# Side-chain swaps in a minibinder against a carboxypeptidase-like regulatory domain

The target was a carboxypeptidase-like regulatory domain-containing protein from Hymenobacteraceae.

Target sequence: MVVRLLFVFLVTLLTTSTYGQTKVLTGRTIDEHFQPLSNAAIHTIDSTFTTRADEDGYFRIEVPVNTSKLVAWYVGLETDTFNIESKCYINMLLLDDIKIEFQTVEEAKKFDKKRKKHKKPLYKEAIKKGILKEEKFCS

Starting binder: SIYMRFKSEKMYKKALEFTDDFIKNIKKYNPAYTAESEHFADPEEGKYEILLYIEKEGGEDDESLIKVKSEFRKTMQDYLFQ

Modelled complex:
């Protein structure tokens, strides 16, 4: 009985120590017309860690150190996923949601590629205008 | 009619498309929304009120329409997360 209780205690200690360390990520959310996304929802893939952007579209979220992606959601805009990599300041640009009827897999891939290609000059322009900053890498 | 207040049929159609999409998104995330807001209690009256606002505040150029769309999306976002 005592040995079984010690085993359960040891297993519990091992599992709790896995979730101890966190990191803080900041950034800004904007739309394709460079308007800040006030109250945008930013969260981890499983939504266990979540925050909302302020009135100027700035956010601060504390997540586990092993977190690799964030999701940004805003009503009427295309939900997107953003790779954290080694960044600590992350730019988030969301495109207008385009209603697409049924598509083949190939049409969906072409559409997604076109949407990603469309974002690149928008990020550059927003940085040039001072609306977005250069992303910052922190370790 | 509100159609005749717009400078062009093109701008009226853009405003109408946005208005229909906005109301659809509100209903998608809060099915009771249209019953509780005086602005959207009657879908047809709600559409008319939004079109009046776009005509008044958005004018007849694309830049003004972009601003109005952003303002309505913000209003909807704040409503959904209050």
């Amino acid at each position: 009985m005592v040995v079984r209780l010690l085993f359960v205690f040891l297993v519990t200690l091992l599992t709790t120590s896995t979730y101890g360390q966190t990191k803080v990520l900041t950034g800004r959310t904007i739309d394709e017309h460079f308007q800040p996304l006030s109250n945008a929802a930013i969260h981890t893939i499983d939504s266990t860690f979540t925050t909302r952007a302020d009135e100027d579209g700035y956010f601060r979220i504390e997540v586990p150190v092993n977190t690799s992606k964030l999701v940004a959601w805003y009503v009427g805009l295309e939900t997107d996923t953003f790779n954290i990599e080694s960044k600590c300041y992350i730019n988030m640009l969301l495109l207008d949601d385009i209603k697409i009827e049924f598509q083949t897999v190939e049409e969906a891939k072409k559409f997604d590629k076109k949407r990603k290609k469309h974002k690149k000059p928008l990020y550059k322009e927003a940085i040039k205008k001072g609306i977005l900053k250069e992303e910052k890498f922190c370790s | 009619s509100i159609y005749m207040r717009f400078k062009s049929e093109k701008m009226y159609k853009k405003a109408l498309e946005f208005t229909d999409d906005f109301i659809k998104n509100i209903k998608k995330y809060n099915p009771a929304y249209t019953a509780e807001s005086e602005h959207f209690a009657d879908p047809e009256e709600g559409k008319y009120e939004i079109l009046l606002y776009i005509e008044k505040e958005g004018g007849e150029d694309d830049e003004s329409l972009i601003k109005v769309k952003s303002e309505f999306r913000k209003t909807m976002q704040d409503y959904l997360f209050q």

Every structure and outcome here is a model's prediction, plausible but never checked by measurement.

## Trial 1: F81->Y

We begin with F81->Y, in the binder's second helix, which scored below the starting design, its parent. Phenylalanine had rested against target A41, R52 and W73, with a backbone hydrogen bond to R52. Tyrosine still touched R52 and W73 but lost A41 and the hydrogen bond, perhaps because its hydroxyl displaced the ring.

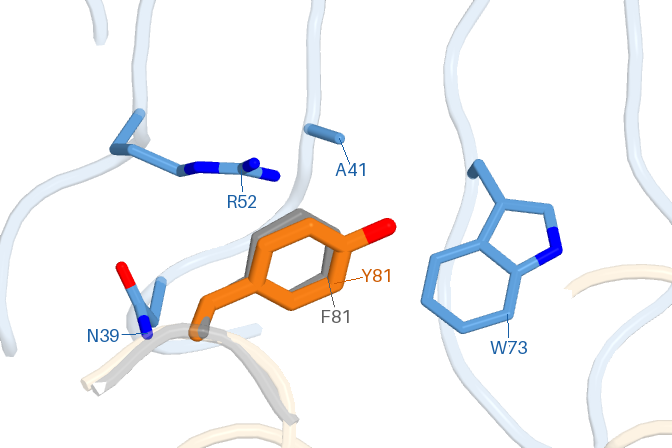
F81->Y, with the old side chain in gray, the new one in orange, and target N39, A41, R52 and W73 in blue. Only one of the repeated predictions is pictured each time, with dashes for its possible hydrogen bonds; the text counts only contacts that most of the models share.

## Trial 2: D21->K

D21->K, in the first helix, left the score about level. Aspartate had formed a salt bridge with target K99, while lysine found no lasting partner. Apparently that bridge contributed little.

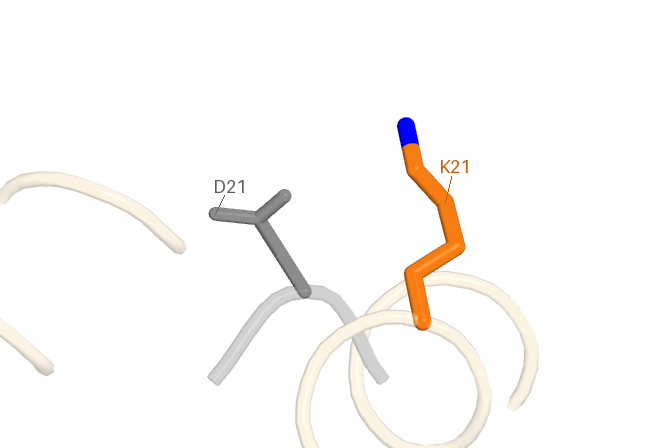
D21->K, with the old binder overlaid on the new pose and no target residue close enough to draw.

## Trial 3: F81->S

F81->S was a predicted loss. Serine hydrogen-bonded to target N39 and R52, but the ring's packing against A41, R52 and W73 was gone, and the binder shifted. In this parent, polar contacts seemed a poor trade for that packing.

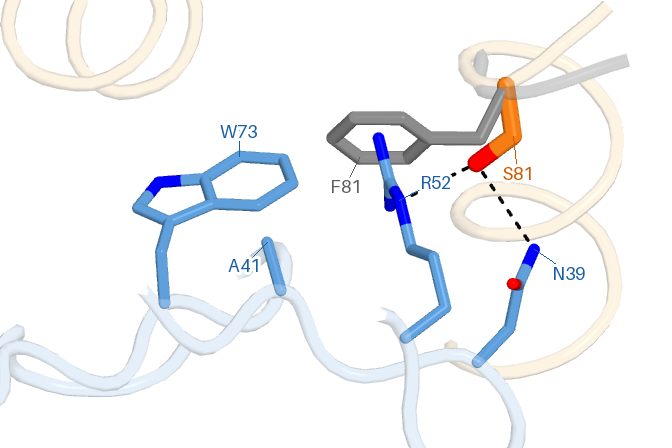
F81->S beside target N39, A41, R52 and W73.

## Trial 4: F22->Y

F22->Y, in the first helix, was superior by the score and became the parent. Neither ring made steady contact with the target, so the effect was presumably indirect.

The binder settled into a different pose, in which its Y29 left target W73 and its first strand came into play. Binder F6 now lay against W73, while binder R5 gained a backbone hydrogen bond to W73 and a salt bridge to target D97. The contacts did not reveal how one hydroxyl caused this.

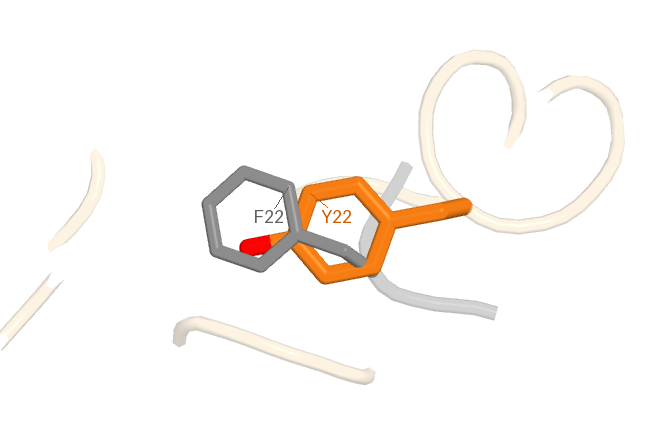
F22->Y, with the old binder overlaid on the new pose and no target residue within drawing range.

## Trial 5: D61->N

The loop swap D61->N was predicted to diminish binding. Aspartate had sat near the like charge of target D96, and neutral asparagine made no stable contact. You might expect that to help, but the pose moved, and the links that binder R5 and F6 had just gained disappeared. Losing them probably outweighed any relief from repulsion.

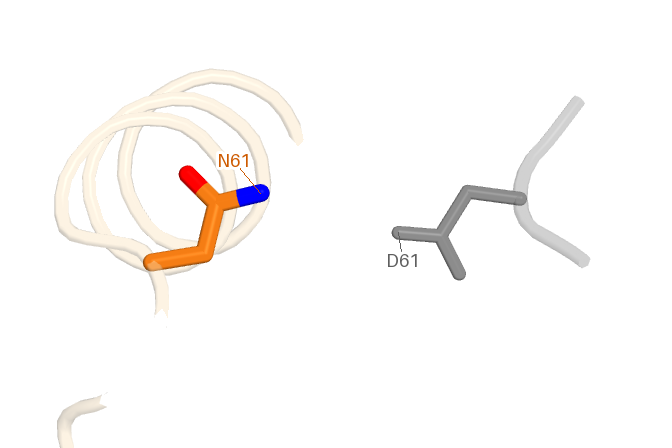
D61->N, with the old binder superimposed on the new pose and no target residue near enough to show.

## Trial 6: R5->K

R5->K, in the first strand, was inferior by the score. Arginine had leaned on target D97, formed a salt bridge with it, and bonded to W73 through the backbone. Lysine held none of these. The binder shifted, its F6 leaving target V75 and its R73 leaving target G76. Charge alone seemed insufficient, perhaps because arginine's longer reach and broad guanidinium group mattered.

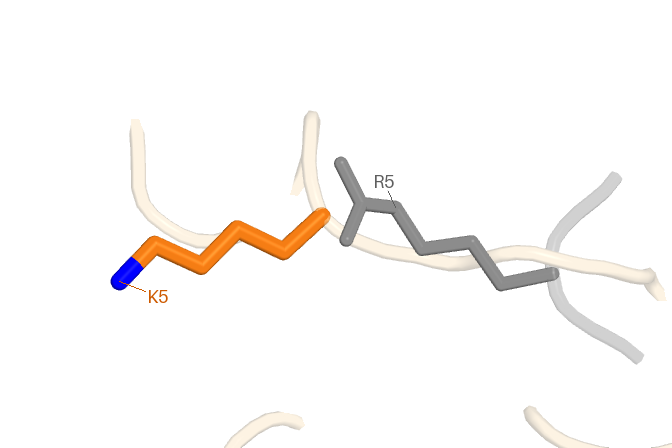
R5->K, with the old binder laid over the new pose and no target residue close enough to appear.

## Trial 7: R73->F

R73->F, in the second helix, scored far below the parent. The binder's arginine had stretched along target V75, G76 and L77 and paired with D96. With phenylalanine, the model could not place the binder reliably, so there were no new contacts to interpret. A wide, rigid ring may have fitted poorly where a flexible chain had run.

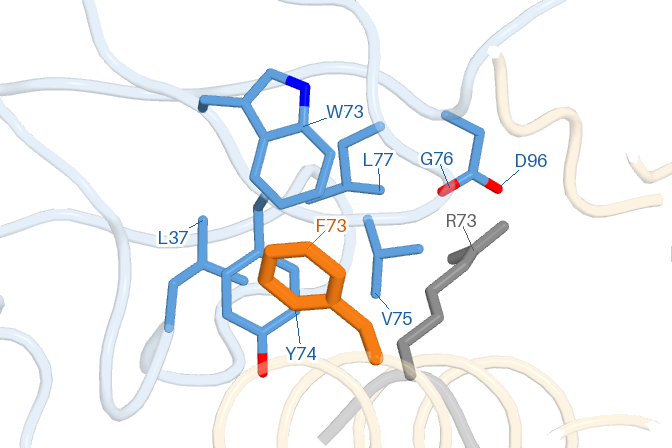
R73->F, overlaid on the parent's pose near target V75, G76, L77 and D96.

## Trial 8: R73->Y

R73->Y was a large predicted loss. Again, no trustworthy pose emerged to replace arginine's contacts with target V75, G76, L77 and D96. Adding a hydroxyl did not rescue the ring, which fits the idea of a shape problem, although both swaps also removed the charge.

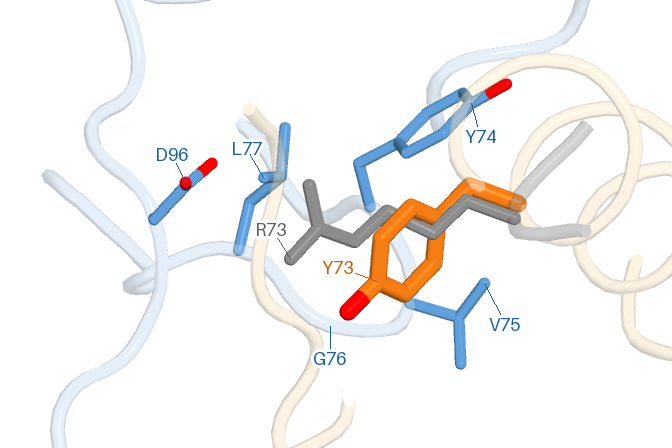
R73->Y, overlaid on the parent's pose near target Y74, V75, G76, L77 and D96.

## Trial 9: L51->K

L51->K, in the third strand, scored far above the parent and was carried forward alongside F22->Y. Neither leucine nor lysine steadily touched the target, and the contacts changed elsewhere.

Binder Y3 came to rest along target D97, I98 and K99. Meanwhile, binder R5 lost its backbone hydrogen bond to target W73, and binder K7 lost its contacts with target H43 and W73. The first strand may have found a better seat on the target's loop, though why lysine would encourage that remained unclear.

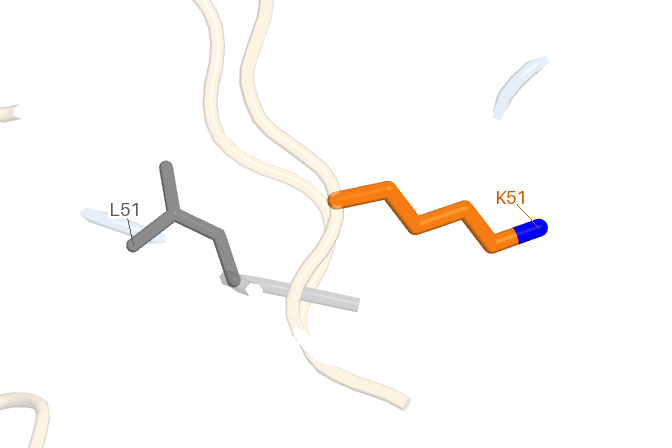
L51->K, with the old binder overlaid on the new pose and no target residue in drawing range.

## Trial 10: F81->Y

On the new parent, F81->Y made no real difference to the score. Both rings lay against target R52 and W73. Here phenylalanine already lacked the A41 contact and the backbone hydrogen bond, so tyrosine may simply have had less to disturb than in trial 1.

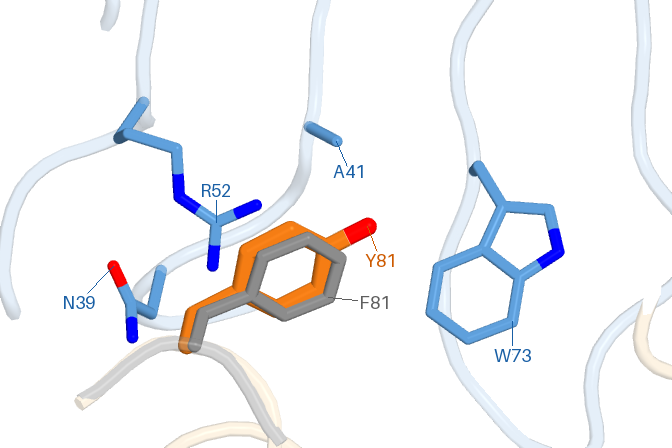
F81->Y alongside target N39, A41, R52 and W73.

## Trial 11: S70->M

S70->M, in the second helix, scored on a par with the parent. Serine had only grazed target D31 and Q35, whereas the longer methionine settled against Q35. Covering this polar spot with a hydrophobic side chain apparently earned little.

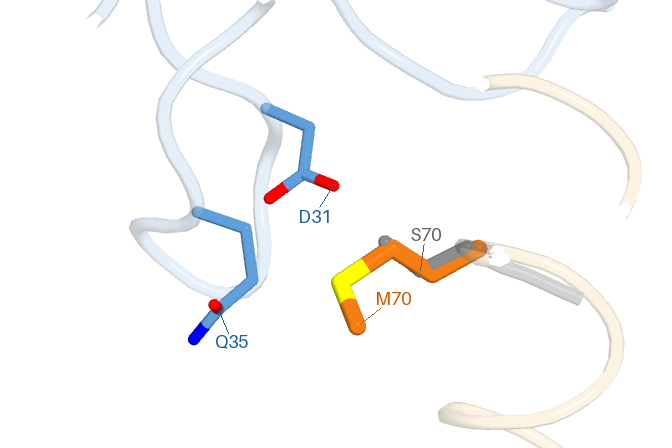
S70->M near target D31 and Q35.

## Trial 12: F81->N

With F81->N, predicted binding was essentially unchanged. Asparagine gave up the ring's contact with target W73, and binder L80 lost W73 too. In exchange, the amide nestled against target N39 and R52 and hydrogen-bonded to both, including the backbone of N39. The trade may have balanced out.

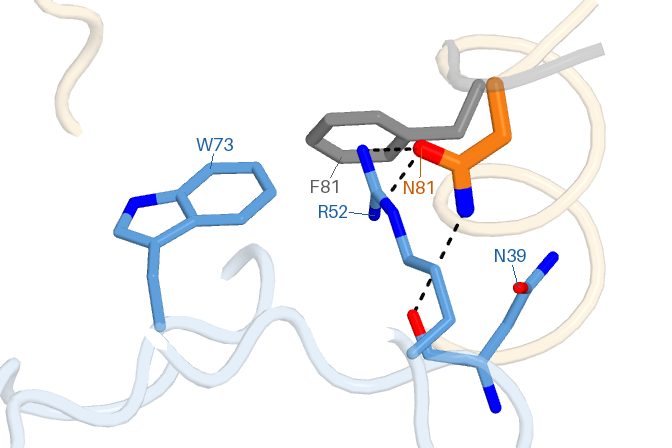
F81->N with target N39, R52 and W73.

## Trial 13: F81->M

F81->M also came out about even. Methionine stayed against target R52 and added a backbone hydrogen bond to it, while both this position and binder L80 lost touch with target W73. This parent did not seem to need a ring here.

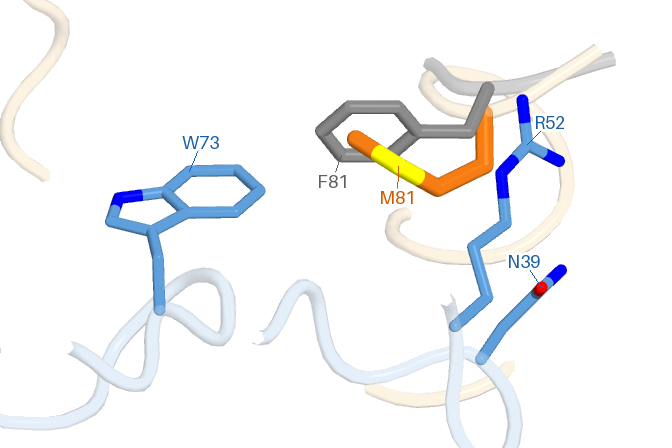
F81->M next to target N39, R52 and W73.

## Trial 14: D78->S

D78->S, in the second helix, brought neither a predicted gain nor a loss. Aspartate had hydrogen-bonded to target N39, which the shorter serine only brushed. That bond looked dispensable, possibly because binder Q77 also engaged N39.

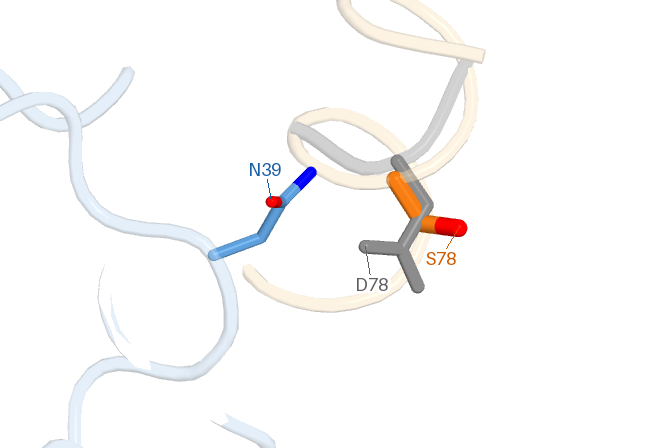
D78->S beside target N39.

## Trial 15: R73->L

R73->L roughly matched the parent's score. Arginine had contacted target Y74 and L77 and formed a salt bridge with D96, while leucine touched V75 instead. So the bridge was not essential here. That points toward shape as the trouble with the aromatic swaps, but remember that those were made on an earlier parent.

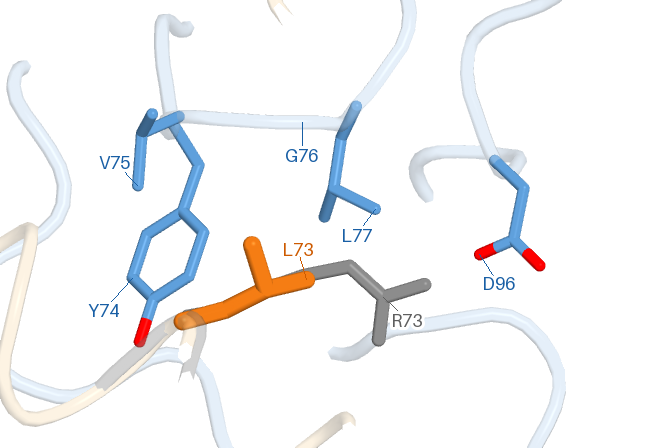
R73->L among target Y74, V75, G76, L77 and D96.

## Trial 16: Y3->L

Y3->L, in the first strand, left predicted binding much as it was. Leucine lay along target D97, I98 and K99, just as tyrosine had. Nonpolar bulk seemed to be enough, without the ring or its hydroxyl.

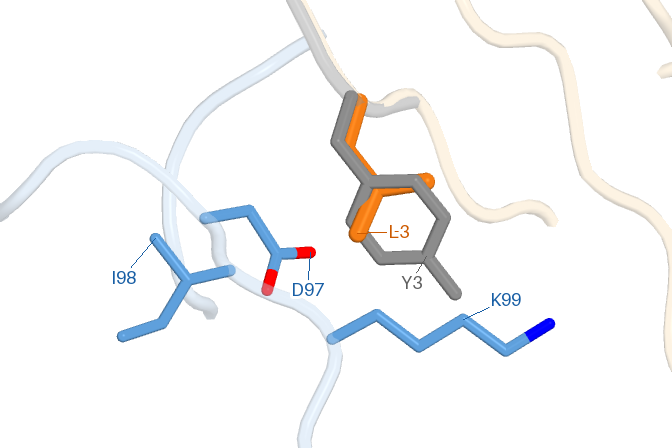
Y3->L against target D97, I98 and K99.

## The final design

The best design came from trial 9 and carried just F22->Y and L51->K. It scored far above the start, with a confidently predicted interface, although neither changed residue made steady contact with the target.

Final binder: SIYMRFKSEKMYKKALEFTDDYIKNIKKYNPAYTAESEHFADPEEGKYEIKLYIEKEGGEDDESLIKVKSEFRKTMQDYLFQ

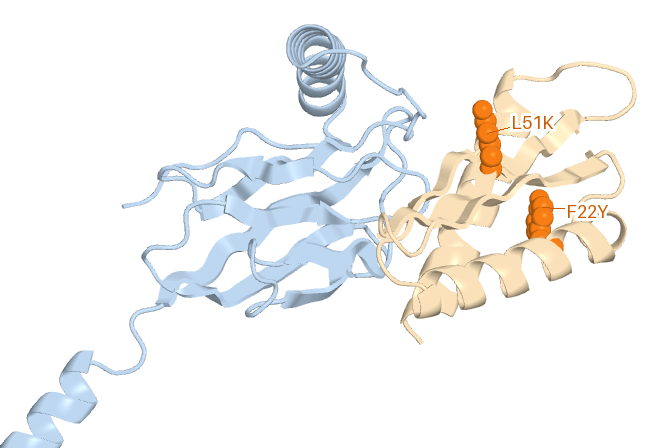
The final complex, with the target in pale blue, the binder in pale orange, and the side chains that differ from the start as orange spheres.

## What this target wants from a binder

The predictions favored hydrophobic cover for target W73 and V75, supplied by binder M4, F6, M76 and L80. Beside them, binder Q77 hydrogen-bonded to the backbones of target N39 and V75, and further along, binder I66 met target H33. None of these binder positions was swapped, so their importance is inferred from contacts alone.

At the target's D97 to K99 loop, the model favored tyrosine or leucine at binder position 3, and arginine over lysine at position 5. In the final design, that arginine paired with D97 and bonded to the backbone of I98, while binder E49 paired with K99. Away from the interface, Y22 and K51 were preferred, apparently for their indirect effects.

Binder position 73 accepted arginine or leucine, and aromatic rings there were the clearest thing to avoid. The predictions also argued against neutralizing binder D61 with asparagine. Position 81 preferred phenylalanine in the starting design but tolerated tyrosine, asparagine and methionine in the final one, so what a position needs has to be judged in the design at hand.